Engineer: The target is ferrous iron transport protein A from Coprothermobacter: MTGKTETCYSFTVQTLNVHLSDLREGTTAKVRSIVGPKWFRERILELGLLPGITVTVVKKTPLGGPVVVEFLTQRLALSRKEAHWIHVDVLS

The starting binder is a nanobody: QLQLVESGGGLVQAGGSLRLSCTASGSTFVMGWFRQGPGKEREFVAYIIVRSGRTYYADSVKGRFTISRDNAKNTLYLQMNSLKSEDTAVYYCAAVSREDLSTTVWGKGTRVTVSS

This is the structural model for those sequences.
Amino acid sequence: MTGKTETCYSFTVQTLNVHLSDLREGTTAKVRSIVGPKWFRERILELGLLPGITVTVVKKTPLGGPVVVEFLTQRLALSRKEAHWIHVDVLS
Amino acid sequence: QLQLVESGGGLVQAGGSLRLSCTASGSTFVMGWFRQGPGKEREFVAYIIVRSGRTYYADSVKGRFTISRDNAKNTLYLQMNSLKSEDTAVYYCAAVSREDLSTTVWGKGTRVTVSS
């Protein structure tokens, strides 16, 4: 059941496990959750890339380089590991 | 667990103003407002970062809505001015707790209806 405040993500849809790092350039998604170390979670939340925010992958640097994303008219470069910590729901 | 209670919704004429409130039962890292209009998906309205006070707004509300927070009362506000019919929606308070930065908590919502 979507829309619950349940922190355990009890509905099975989260088995999709889509990470921001998995998206191709031009893909738009909504942030579902942010994991990883506390310093990362705090940093991402402070920059406004929050659960419920729409984010677009605008560039993926070759050879495993940074992923550039756009949200709230801002751009942010994330390492592939950092982008992997951001779980998303693809819009469509 | 962190709980959010919204209030202040109602019926208002186009061009009018309304102020929403949301009281949090615990410590928050970020608080914000989302809304869901008839037949639409829930969409972002505004966020405020509790520590810095930095604010973010959806383009559709910039210049008309102001998000603010009273730290002493642990209460979030949304001042909505120059209301339009497209602002009609259920408005949801959202927060990320300071203790669990991975989970978003949602209120039950408060209905705003803007009549022409």

Where do they meet?

Analyst: Mainly along the target's helical stretch from Lys38 to Leu47 and the adjoining Leu50 to Ile53, with Ile34 and Leu72 also involved. Numbering is sequential along each chain, not an antibody scheme. Every structure and outcome here is a computed prediction, not a laboratory measurement. Each step changes the template, meaning the best binder so far.

Engineer: First come Phe29 to Arg and Tyr47 to Phe. Phe29 rests against target Glu42, Leu45 and Glu46; Tyr47 touches target Leu50 and Ile53 and hydrogen-bonds to Pro51's backbone. How would predicted binding change?

Analyst: It is expected to weaken, and the binder cannot be placed reliably. Losing either a hydrophobic ring or a bonding hydroxyl could be responsible.

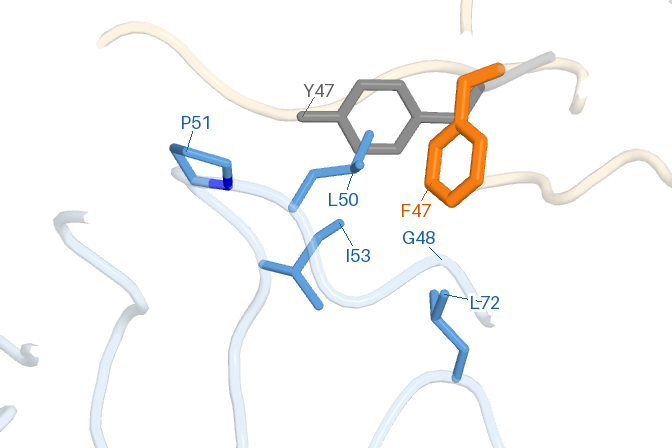
Tyr47 to Phe near target Leu50, Pro51 and Ile53, with the old side chain gray, the new one orange and target residues blue. These views use one predicted model apiece and draw its polar contacts as dashes; only those that persist from model to model count as bonds in the text.

Engineer: Ser102 hydrogen-bonds to target Arg41 and Ile34's backbone. Does Ser102 to Tyr reduce the predicted hold?

Analyst: Yes, the modelled hold is reduced. Tyrosine lies against target Val35 and Arg41 but makes neither bond, and binder Arg51 loses its salt bridge to target Glu46. The ring probably cannot reproduce serine's short-range bonding.

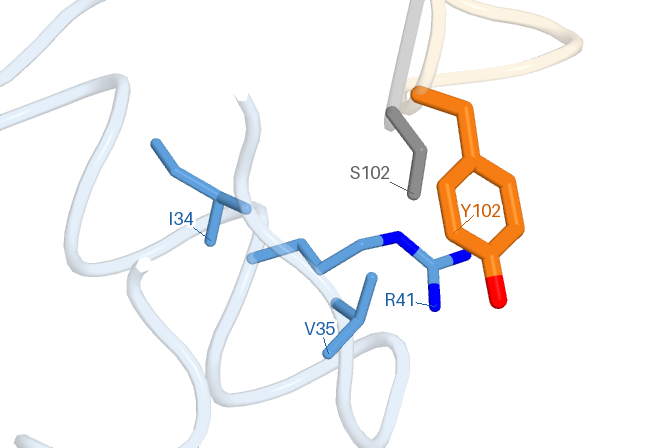
Ser102 to Tyr beside target Ile34, Val35 and Arg41.

Engineer: Leu101 nestles among target Lys38, Arg41, Glu42 and Leu45. True or false: changing Leu101 to Ser and the hydrogen-bonding Ser102 to Trp weakens predicted binding.

Analyst: True, it is predicted to be weaker, with no dependable placement. Lost nonpolar contact at 101 and crowding at 102 are both plausible.

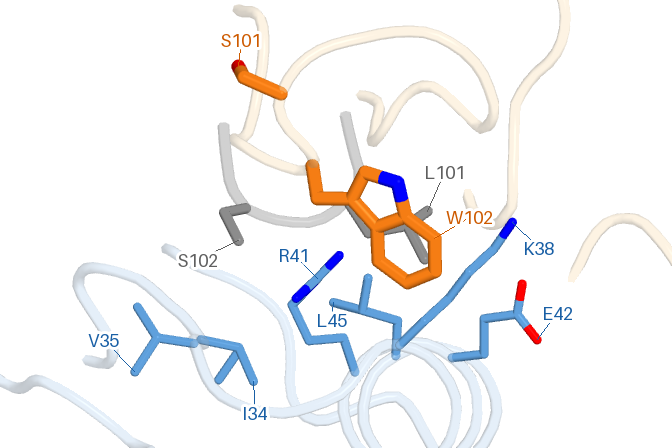
Leu101 to Ser and Ser102 to Trp near target Ile34, Arg41 and Leu45.

Engineer: Tyr47 contacts target Leu50, Pro51 and Ile53, while binder Thr103 has no steady partner. How would Tyr47 to Glu with Thr103 to Gln change the interaction?

Analyst: Predicted binding stays about the same, so the template stands. Glu47 touches target Gly48 and Leu50. Binder Phe34 replaces Val30 against that leucine, and Ser102 loses its bond to target Ile34. Gains and losses may cancel.

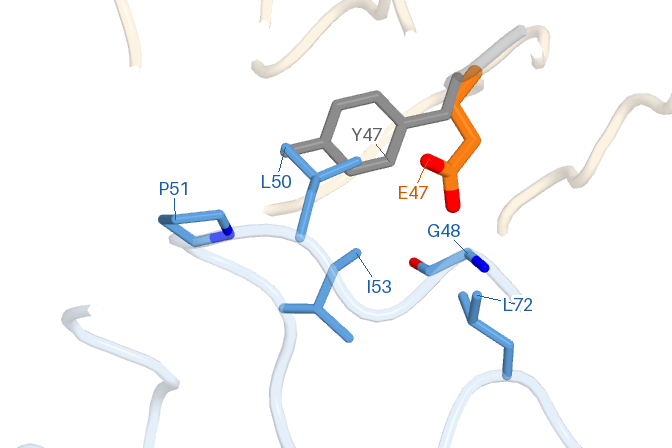
Tyr47 to Glu beside target Gly48, Leu50 and Pro51.

Engineer: Tyr56 hydrogen-bonds to the target backbone at Glu46 and Leu47 and touches Leu47, Gly48 and Leu72. Leu101 sits on the target helix. Does Tyr56 to Phe with Leu101 to Trp loosen the predicted hold?

Analyst: Yes, the computed hold is far weaker, and no reliable arrangement emerges. Tryptophan may be too bulky, though the missing hydroxyl could also matter.

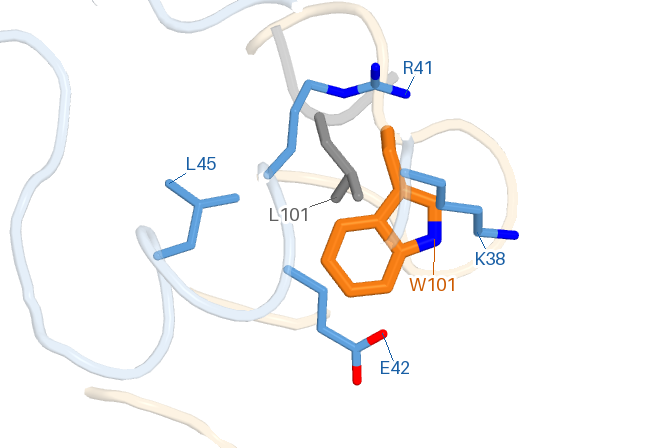
Leu101 to Trp among target Lys38, Arg41, Glu42 and Leu45.

Engineer: Phe29 lies on the target helix, and Ile49 touches its Glu46. True or false: Phe29 to Ile with Ile49 to Met gives a weaker predicted binder.

Analyst: True, modelled binding weakens. The placement is too uncertain for contacts to explain why.

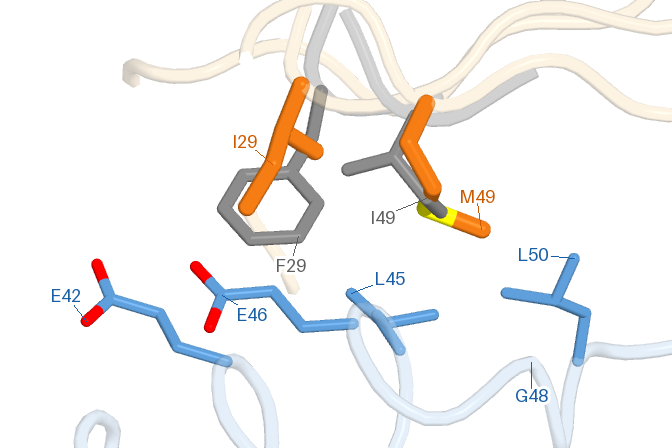
Phe29 to Ile and Ile49 to Met near target Glu42, Leu45 and Glu46.

Engineer: Tyr56 still bonds to the target backbone, and Leu101 still meets the helix. What would Tyr56 to Met with Leu101 to Lys do?

Analyst: They would greatly weaken predicted binding, leaving no trustworthy placement. Lysine may be repelled by target Lys38 and Arg41, but this step cannot separate the changes.

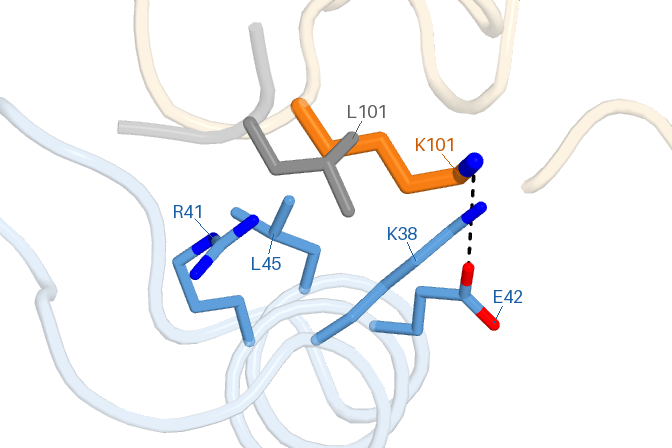
Leu101 to Lys among target Lys38, Arg41, Glu42 and Leu45.

Engineer: Arg51 pairs with target Glu46, and Leu101 spans target Lys38 to Leu45. Does Arg51 to Lys with Leu101 to His reduce the predicted hold?

Analyst: Yes, it is expected to loosen. Lys51 finds no steady partner, and His101 touches only target Arg41. Binder Tyr47 shifts its bond from target Pro51 to Gly48, and Ser102 loses its bond to target Ile34. Histidine probably covers the helix less well, and positive charge alone seems insufficient to keep the salt bridge.

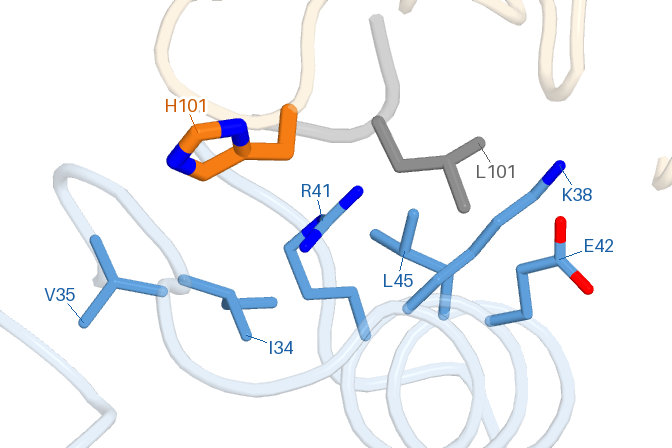
Leu101 to His near target Lys38, Arg41 and Leu45.

Engineer: Asp100 has no steady contact, while Tyr56 bonds to target Glu46 and Leu47. True or false: Tyr56 to Met with Asp100 to Thr weakens predicted binding.

Analyst: False, predicted binding is far stronger, and this becomes the template. Met56 touches target Leu72, Thr100's backbone bonds to target Arg41, and binder Arg54 now bonds to the backbone of target Glu46. Binder Tyr47 trades target Pro51 and Ile53 for Gly48, while binder Phe34 picks up Ile53. These new contacts may more than replace those of Tyr56.

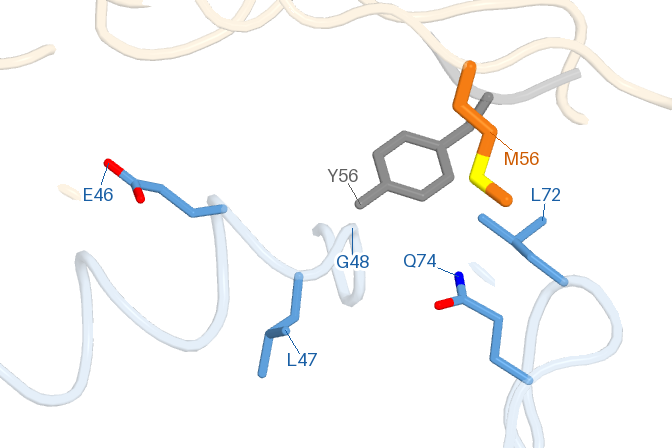
Tyr56 to Met beside target Glu46, Leu47 and Leu72.

Engineer: Arg54 has that new bond, and Ser102 now bonds to target Ile34 through both backbone and side chain. How would Arg54 to Asn with Ser102 to Val affect the interaction?

Analyst: It is predicted to weaken sharply. Asn54 has no steady contact, and Val102 keeps only the backbone bond. Asparagine is probably too short and valine lacks a hydroxyl; either loss could dominate.

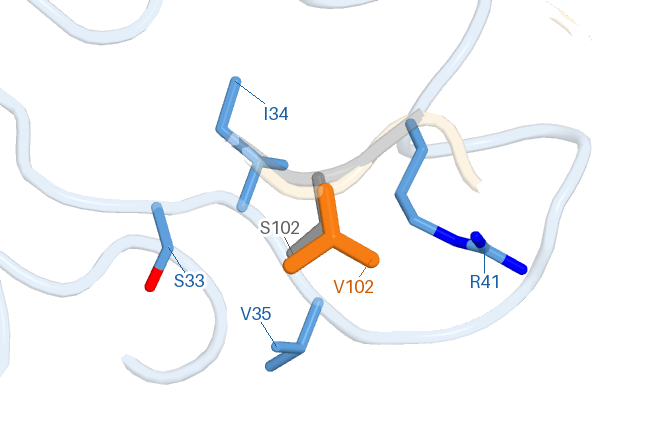
Ser102 to Val near target Ser33, Ile34 and Arg41.

Engineer: Thr100's backbone bonds to target Arg41. Does returning Thr100 to Asp reduce the predicted hold?

Analyst: Yes, the modelled hold falls greatly. That bond disappears, as does the packing of binder Thr103 on target Ser33 and binder Thr104 on target Pro51. This isolates threonine as important, perhaps for shaping the binder's loop.

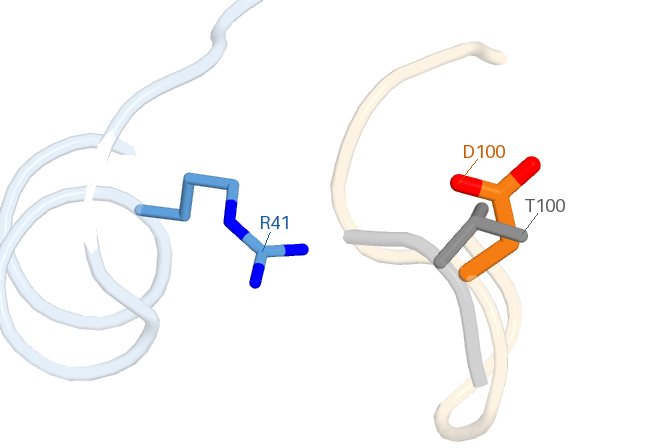
Thr100 to Asp beside target Arg41.

Engineer: True or false: Thr100 to Lys, at that same contact with target Arg41, weakens predicted binding.

Analyst: True, computed binding is much weaker. The backbone bond survives, but binder Ser102 loses its side-chain bond to target Ile34. Since either charge fares badly, threonine's small, neutral, branched shape may be what suits the loop.

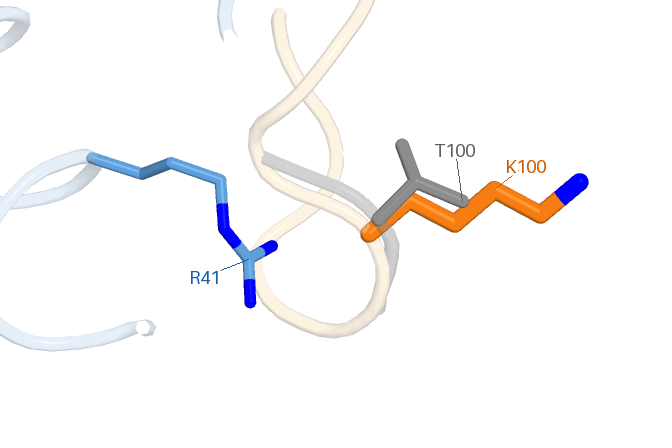
Thr100 to Lys beside target Arg41.

Engineer: Val30 touches target Leu50. How would Val30 to Leu change the interaction?

Analyst: It would weaken it, by prediction. Leu30 reaches target Leu45 as well as Leu50, and binder Tyr47 gains a bond to target Gly48's backbone, so the contacts do not explain the decline.

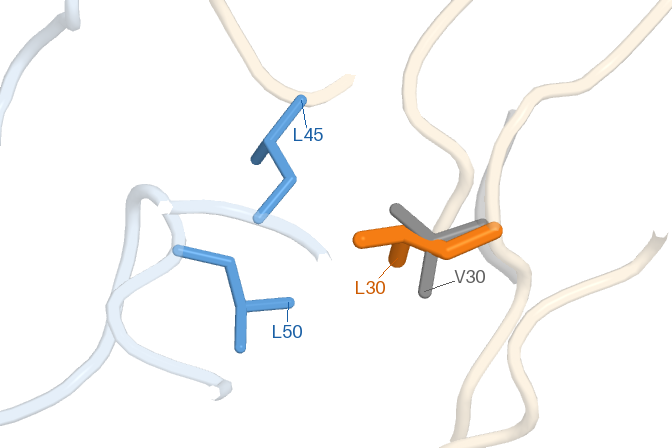
Val30 to Leu near target Leu45 and Leu50.

Engineer: Thr104 rests on target Pro51 and hydrogen-bonds to its backbone. Does Thr104 to Ala reduce the predicted hold?

Analyst: No, the predicted hold becomes firmer, and Ala104 joins the template. It still touches target Pro51 without the bond, and binder Val96 now reaches that proline too. A smaller side chain may allow a closer nonpolar fit.

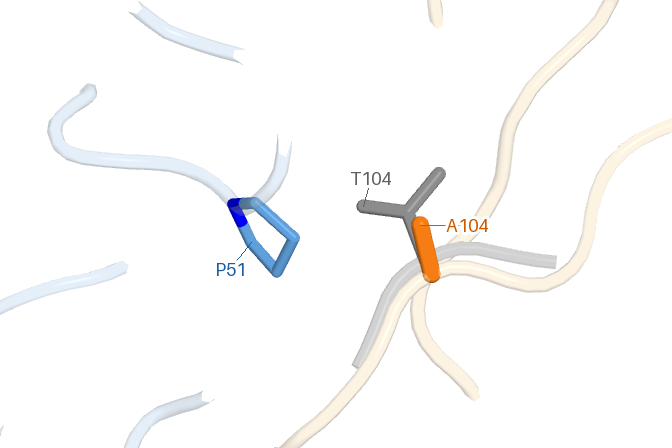
Thr104 to Ala beside target Pro51.

Engineer: Val96 touches target Leu45 and Pro51, and Thr100 bonds to target Arg41. True or false: Val96 to Ile with Thr100 to Asp weakens predicted binding.

Analyst: True, it is expected to weaken. Both positions keep their contacts, leaving no visible cause. Aspartate is suspect from its earlier showing, but isoleucine may contribute.

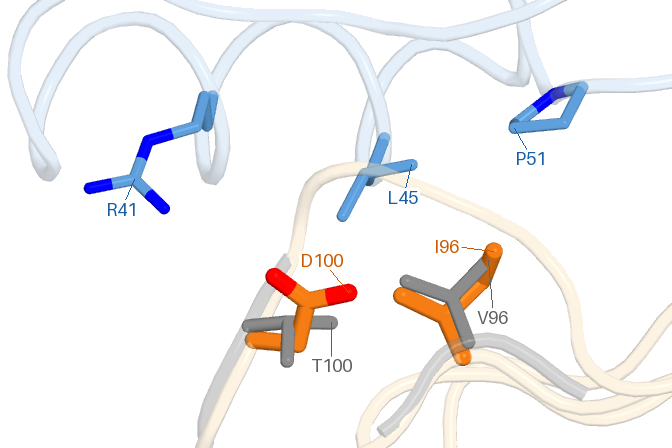
Val96 to Ile and Thr100 to Asp near target Arg41, Leu45 and Pro51.

Engineer: Tyr47 now lies against target Gly48, Leu50 and Leu72, and Ser102 bonds to target Ile34. What would Tyr47 to Trp with Ser102 to Gly do?

Analyst: They would weaken the modelled interaction. Trp47 loses target Leu72, Gly102 keeps only the backbone bond, and binder Thr103 leaves target Ser33. Glycine may slacken the loop, or the larger ring may fit poorly.

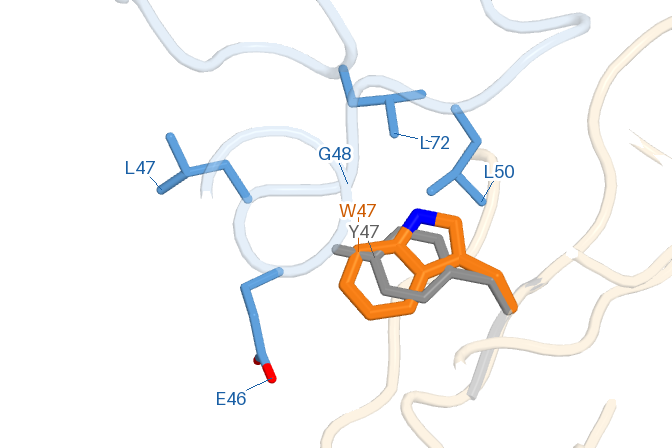
Tyr47 to Trp near target Gly48, Leu50 and Leu72.

Engineer: With Tyr47 on that same patch and Leu101 on the target helix, does Tyr47 to Gln with Leu101 to Ala reduce the predicted hold?

Analyst: Yes, the computed hold is reduced. Gln47 bonds to target Gly48's backbone and keeps Leu50 but loses Leu72, while Ala101 only grazes the target. New contacts from binder Phe34 to target Leu50 and binder Arg98 to target Lys38 apparently cannot offset the lost packing.

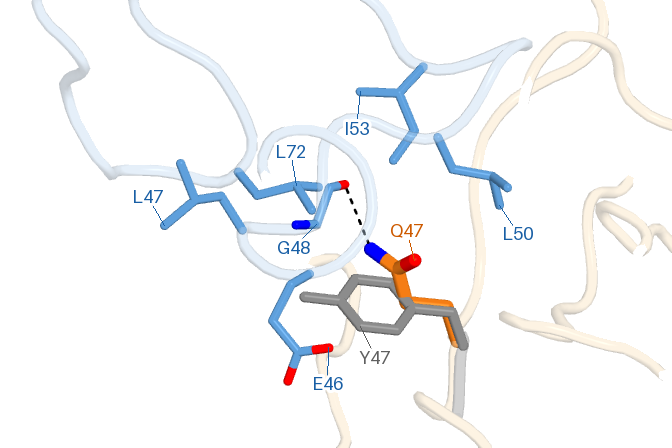
Tyr47 to Gln near target Gly48, Leu50 and Leu72.

Engineer: Which design ranks best overall?

Analyst: The one carrying Tyr56 to Met, Asp100 to Thr and Thr104 to Ala, predicted to bind far better than the start through a confidently modelled interface: QLQLVESGGGLVQAGGSLRLSCTASGSTFVMGWFRQGPGKEREFVAYIIVRSGRTMYADSVKGRFTISRDNAKNTLYLQMNSLKSEDTAVYYCAAVSRETLSTAVWGKGTRVTVSS

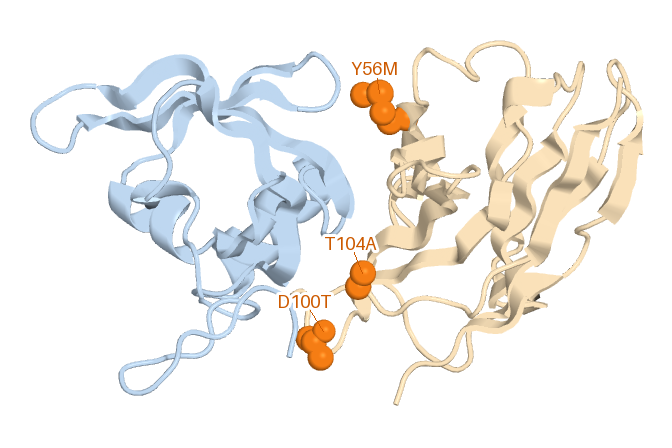
The final complex, with the target pale blue, the binder pale orange and side chains that differ from the start as orange spheres.

Engineer: What does this target want from a binder?

Analyst: The predictions favor nonpolar cover of the target helix by binder Phe29, Ile49, Val96 and Leu101, with binder Val30, Phe34, Phe44 and Tyr47 over the patch around target Leu50, Ile53 and Leu72. They also favor hydrogen bonds to the target backbone from a long Arg54 and a small Ser102. Single changes support threonine at binder position 100 and alanine at 104, against target Pro51, while position 56 need not be aromatic.

They disfavor aspartate or lysine at 100, tyrosine at 102 and leucine at 30. Every replacement of Leu101 or Ser102 ranks lower, so both are worth keeping, although Leu101 is never changed alone.